Nanobody substitutions against the UPF0102 protein A2620_03325

The target was the UPF0102 protein A2620_03325 from an unclassified Acidobacteriota bacterium, possibly a single domain of it.

Target sequence: MAPEAAGEAEARRETGVRGETYAYWYLRRQGYTIVRRNYRTPHRRGEIDLIGWDGPVLAFVEVKTRTTATGGPPERAVDAAKQQELVGMARDYLARRQLADVPTRFDVLALEAKAGAAPRVRLHKGAFGGG

Starting nanobody, numbered sequentially along the chain: QVQLAESGGGLVQAGGSLRLSCAASGRTDDIYLMGWFRQAPGKERDFVAGILLPNGATYYADSVKGRFTITRDNYKNTLYLQMDSLKPEDTAVYYCKGSVLDPSVLEDYVVWGQGTLVTVSS

Computed backbone of the complex, before any changes:
């Protein structure tokens, strides 16, 4: 494995971790009750970054981070394969918690990271539907 | 740890009323969601009603809307289910459920009570 590729992978992990931590506090300031982060299950690929209650709605949140150097703003787009992963993971969470008949929603929280400054935040409630 | 104890079950005639109680003890400040489930013989546990504790939002299964009311006494850490206009189809063991947040790892877990039997005769 080339050293440059390893360094880039580590930098992406570190940026993602900082973004998720910031997203956690941001959503709490918006009134969410966050009840899980980094939800995984042994039987499915993928991960839900944050799960929390926005009032009466249980939200499954995808956190997208980028630096200003990485390009345009596709902040609310989540591709179809990723959507299917998140829907499957959310169904698993609901089953394991026996949370039938509660309203659910999939949110995208887009963060633009800036050196030495608070990230720019865009929260897209209901960015895609669960089917 | 959190422990839940239900009470108030019994035999009641169709059209009657009953109030269930669920007393929570232990680290009750960590509970963020409480609810009622029921299990009829040979069936799985079905959701009945829930209440989200930070803001008081309530949720009801369609089959009980307008007939059942969930409330909570925060001072006594007690959850109530007022059941009015009872039907034979409401016959089940009723379970109290608590969803508890472990703040050290931001993971939740569930606890269940022992159940209380409600029998509605025709």
């Amino acid at each position: 494995m080339a050293p440059e590729a390893a360094g880039e992978a580590e930098a992406r992990r570190e940026t993602g971790v900082r973004g998720e931590t910031y997203a956690y506090w941001y959503l709490r300031r918006q009134g969410y009750t966050i009840v899980r982060r980094n939800y995984r299950t042994p039987h499915r690929r993928g991960e839900i970054d944050l799960i929390g209650w926005d009032g009466p709605v249980l939200a499954f949140v995808e956190v997208k981070t980028r630096t200003t150097a990485t390009g345009g703003p596709p902040e609310r787009a989540v591709d179809a394969a990723k959507q299917q992963e998140l829907v499957g993971m959310a169904r698993d969470y609901l089953a394991r918690r026996q949370l039938a008949d509660v309203p659910t929603r999939f949110d995208v929280l887009a963060l633009e990271a800036k050196a030495g400054a608070a990230p720019r935040v865009r929260l897209h409630k209901g960015a895609f539907g669960g089917g | 740890q959190v422990q839940l104890a239900e009470s108030g079950g019994g035999l009641v005639q169709a059209g009657g009323s009953l109030r269930l109680s669920c007393a929570a003890s232990g680290r009750t400040d960590d509970i963020y969601l409480m609810g009622w489930f029921r299990q009829a013989p040979g069936k799985e546990r079905d959701f009945v009603a829930g209440i989200l504790l930070p803001n008081g939002a309530t949720y009801y299964a369609d089959s009980v809307k307008g007939r059942f009311t969930i409330t909570r006494d925060n001072y006594k850490n007690t959850l109530y289910l007022q059941m009015d206009s009872l039907k034979p189809e409401d016959t089940a063991v009723y379970y109290c459920k608590g969803s508890v947040l472990d703040p050290s790892v931001l993971e939740d877990y569930v606890v269940w009570g022992q159940g209380t039997l409600v029998t509605v005769s025709s």

All structures came from modelling, and the effects on binding were predicted from those models rather than measured.

The first variant, N55L/A57M in CDR2, was predicted to destabilize the complex. The binder's N55 had grazed target G55, and its A57 had rested against target P56. The variant could not be placed reliably. This target loop may leave little room for greasy bulk, though neither substitution was tested alone.

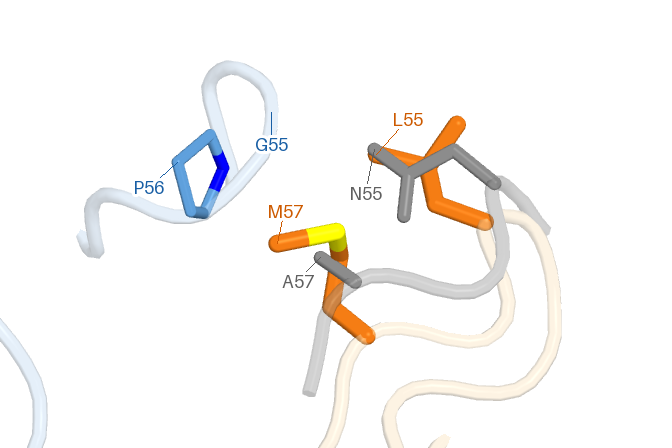
N55L/A57M beside target G55 and P56, with old side chains gray, new ones orange and target residues blue. These views use one predicted model apiece and draw its polar contacts as dashes; the text goes by what most predictions agree on, which may be fewer bonds.

With Y32K/Y59H, the modelled interaction got weaker. Y32 in CDR1 had leaned on target V35, while Y59 in CDR2 had covered target W53, P56, V102 and P103 and hydrogen-bonded to the P56 backbone. No dependable pose emerged. Lysine and histidine probably suit these nonpolar surfaces less well than tyrosine, and either could have been responsible.

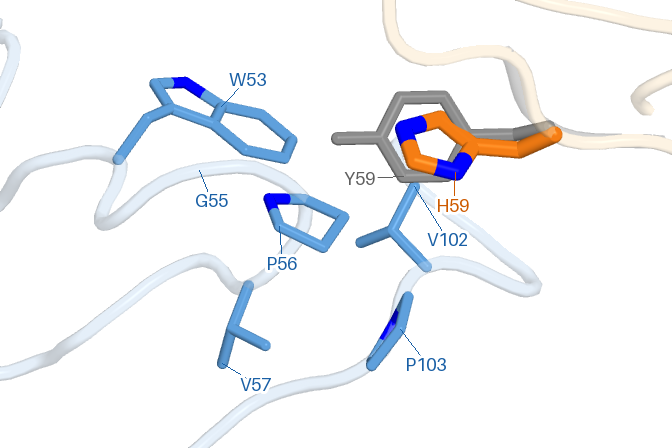
Y59H laid onto the earlier design's pose, near target W53, P56, V102 and P103.

L52W, in CDR2, also weakened the modelled interaction. Leucine had sat against target W53, and the tryptophan version had no clear binding position. A large, rigid ring may not fit the space that leucine filled.

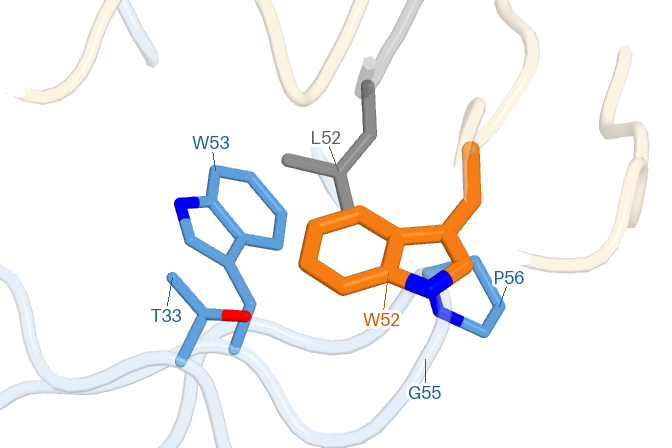
L52W with target T33, W53, G55 and P56.

The CDR1 substitution L33I was predicted to destabilize the complex. Leucine had only brushed target W53 and L99, yet its isomer left the pose uncertain. Isoleucine branches closer to the backbone, which might disturb the local conformation.

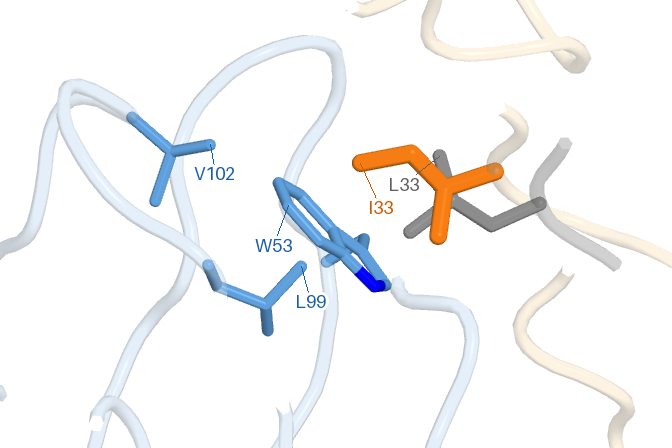
L33I near target W53, L99 and V102.

E107Y/D108Y, in CDR3, gave a weaker modelled interaction. E107 had lain against target R36. D108 had hydrogen-bonded to target Y93 and engaged target R97 through packing, a salt bridge and a backbone hydrogen bond. The variant's placement was unreliable, plausibly because neutral rings cannot complement arginines as acids do.

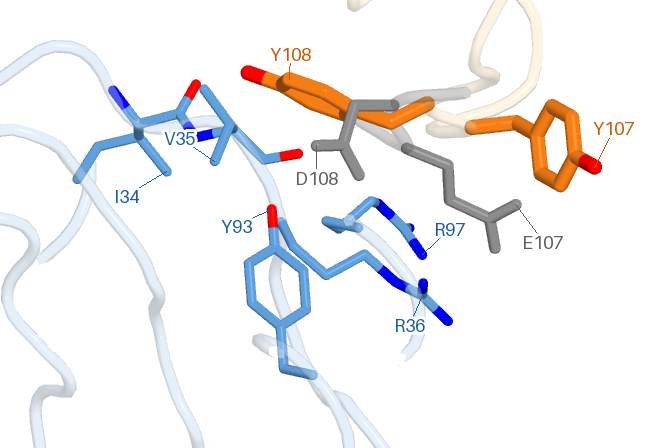
E107Y/D108Y laid onto the earlier design's pose, with target V35, R36, Y93 and R97.

D108W on its own was predicted to destabilize the complex. Tryptophan could not reproduce the aspartate's salt bridge to target R97, and no convincing arrangement was found. Keeping the binder's E107 was thus not enough, suggesting that position 108 needs its charge, its small size or both.

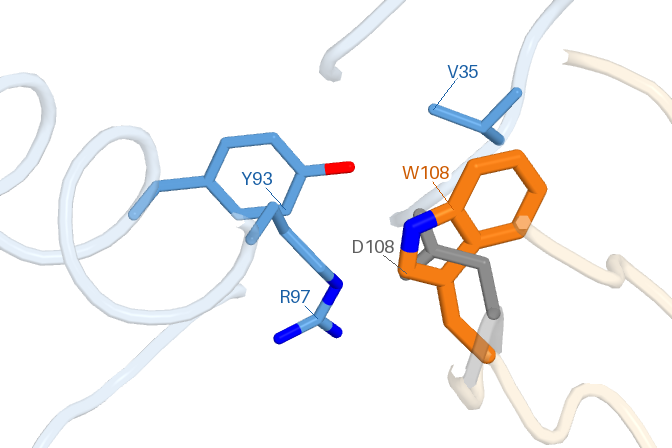
D108W laid onto the earlier design's pose, with target V35, Y93 and R97.

For Y32H, the modelled interaction was weaker. The tyrosine had packed against target V35, whereas the histidine variant had no trustworthy pose. Like the earlier lysine, histidine offers less hydrophobic surface to a valine, which may account for the loss.

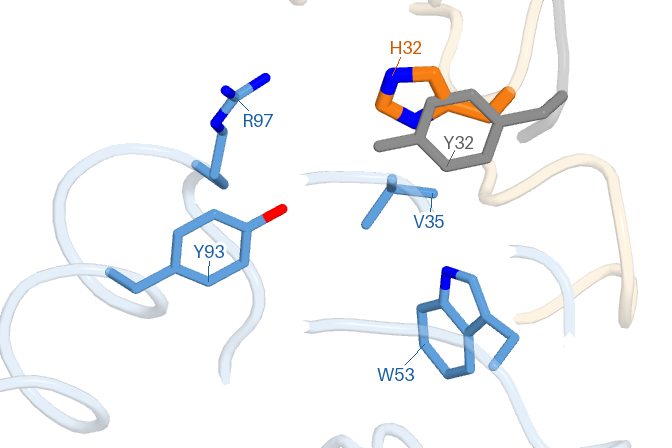
Y32H among target V35, W53, Y93 and R97.

Combining P54R in CDR2 with L101F in CDR3 was predicted to destabilize the complex. The binder's P54 had skimmed target T33, and its L101 had packed on target V35. How the variant would sit remained unresolved. Losing proline's rigidity or crowding the valine with a ring could each explain this.

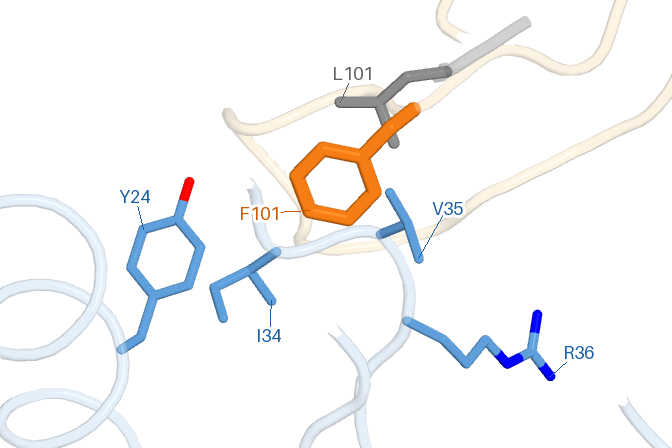
L101F near target Y24, I34, V35 and R36.

V110Q, in CDR3, made the modelled interaction stronger and became the best design so far. Glutamine touched target R97 only lightly, as valine had. Meanwhile the binder's D108 kept its salt bridge but lost its hydrogen bond to target Y93, along with its packing and backbone hydrogen bond to R97. These contacts did not explain the gain.

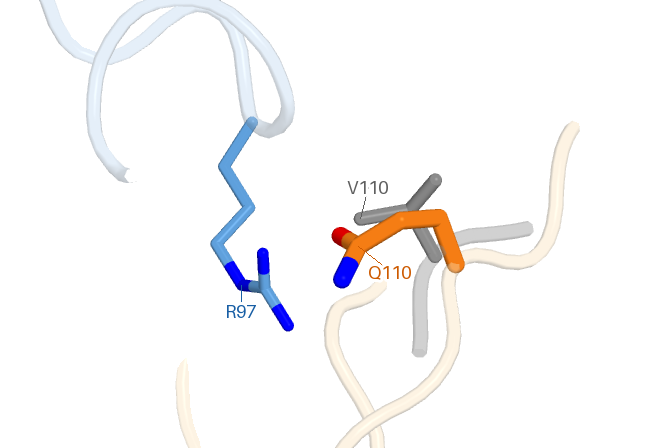
V110Q next to target R97.

Added to that design, P103R in CDR3 was predicted to stabilize the complex, and it was carried forward with V110Q. The proline had made no consistent target contact, and the arginine came near target R28, normally an unfavorable pairing of like charges. Elsewhere, the binder's K97 gained a hydrogen bond to target Q98, and its D108 packed against target R97 again. The benefit may have been indirect, with the loop settling differently once proline was gone.

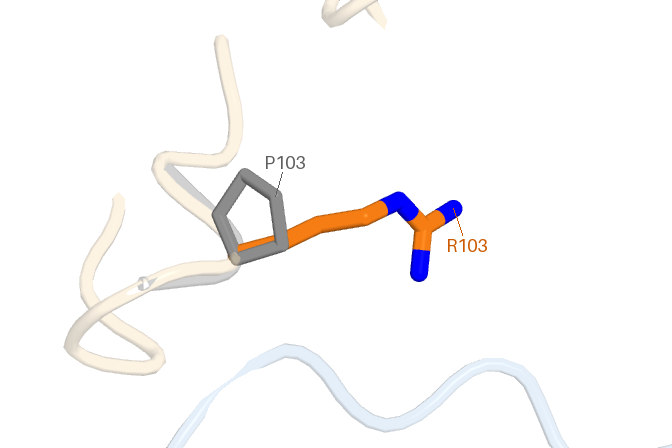
P103R, with no target residue close enough to be drawn.

E107D/D108N made the modelled interaction much weaker than in the best design so far. E107 had rested on target R36, and D108 had packed and formed a salt bridge with target R97. The variant lacked a reliable pose. Asparagine keeps aspartate's size without its charge, so every replacement tried at 108 pointed toward a need for the acid, although shortening residue 107 may also have hurt.

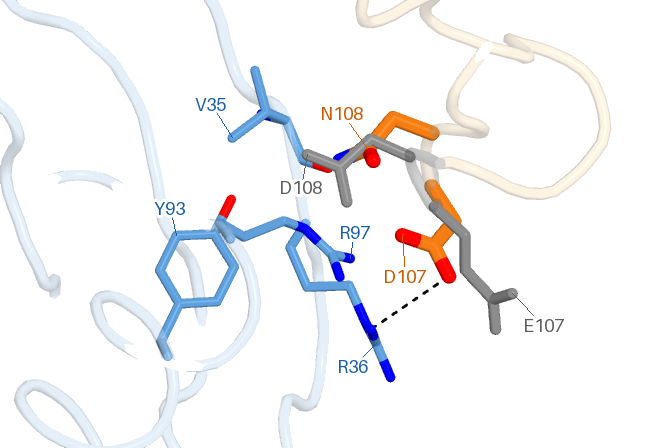
E107D/D108N with target V35, R36, Y93 and R97.

Y32F/N55D was predicted to destabilize the complex substantially. In the best design so far, Y32 lay against target V35 and W53, and N55 packed on target G55 and hydrogen-bonded to its backbone. The variant's position was uncertain. Phenylalanine drops tyrosine's hydroxyl, and aspartate, like the earlier leucine, lacks asparagine's hydrogen-bond donor. The paired change could not show which mattered more.

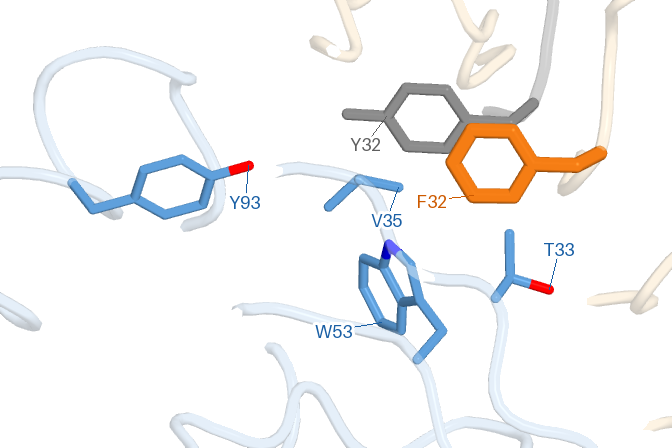
Y32F near target T33, V35, W53 and Y93.

With L33T, the modelled interaction got far weaker. Leucine's contact with target W53 and L99 was still marginal, and the threonine variant could not be positioned with confidence. Threonine shares isoleucine's branching next to the backbone and is also shorter and more polar, probably a poor match for these hydrophobic neighbors.

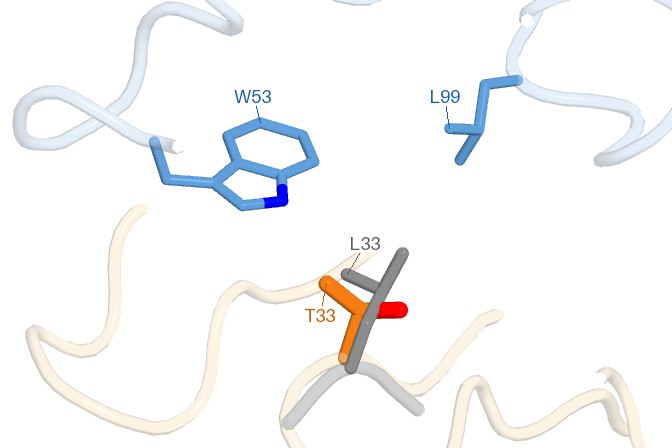
L33T beside target W53 and L99.

L52F was predicted to destabilize the complex markedly. Leucine's packing on target W53 gave way to an ill-defined pose. Together with L52W, this suggested that the site prefers a compact aliphatic side chain to an aromatic one.

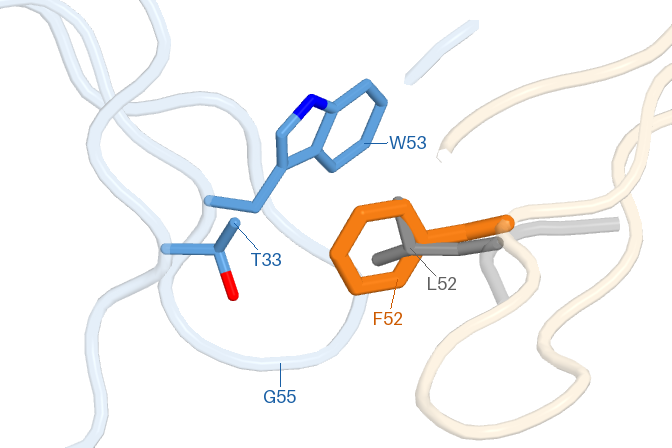
L52F with target T33, W53 and G55.

L33M/L106I strengthened the modelled interaction and was kept. Methionine packed against target W53 and L99, which leucine had only grazed, perhaps because an unbranched chain reaches further. In CDR3, I106 retained leucine's contacts with target Y24 and R37, added R36, and formed a backbone-to-backbone hydrogen bond with R37. The binder's D108 gained a similar bond with target V35 and packed on Y93, suggesting closer pairing of CDR3 with the target strand. D108 lost its packing on target R97, and the binder's K97 lost its bond to target Q98. Neither substitution could be credited alone.

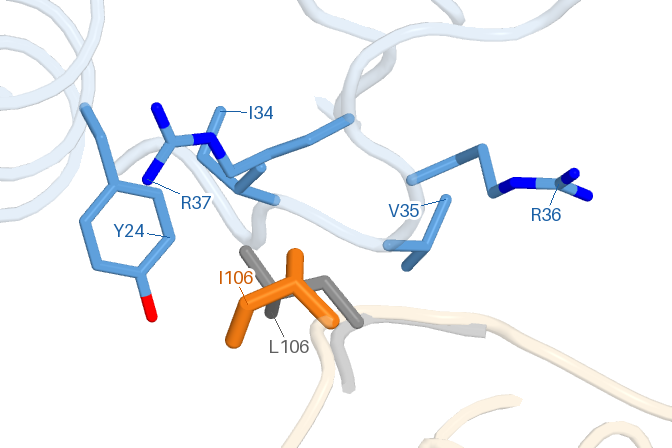
L106I with target Y24, I34, V35, R36 and R37.

The best design overall carried L33M/P103R/L106I/V110Q. Its modelled interaction was much stronger than the starting nanobody's, and its interface was predicted with confidence.

Final nanobody: QVQLAESGGGLVQAGGSLRLSCAASGRTDDIYMMGWFRQAPGKERDFVAGILLPNGATYYADSVKGRFTITRDNYKNTLYLQMDSLKPEDTAVYYCKGSVLDRSVIEDYQVWGQGTLVTVSS

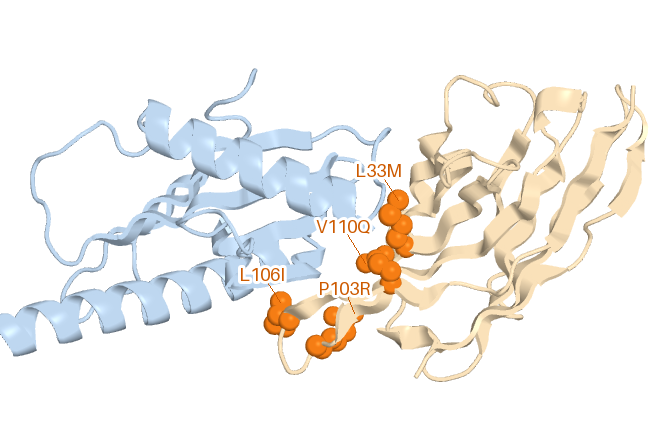
The final complex, with the target pale blue, the binder pale orange and side chains that differ from the start as orange spheres.

The predictions favor hydrophobic cover for the target surface formed by V35, W53, P56, L99, V102 and P103. On the binder, that means tyrosines at 32 and 59, leucines at 52 and 101, and probably methionine at 33, with N55 and a small A57 against the target's G55–P56 loop. They also favor CDR3 lying along target V35 to R37, with an aliphatic I106, E107 beside target R36, and D108 pairing with target R97 and hydrogen-bonding to Y93. Binder F37 and W112 against target Q98, F47 against target D101, and K97 bonded to the target R97 backbone completed the interface but were never varied. At the binder's periphery, Q110 and R103 were favored for reasons that remained uncertain.

The predictions argue against aromatic rings at binder position 52, isoleucine or threonine at 33, histidine at 32, and giving up the acid at 108. Substitutions at 54, 55, 57, 59, 101 and 107 fared poorly only in pairs, so the case for leaving those residues unchanged is less firm.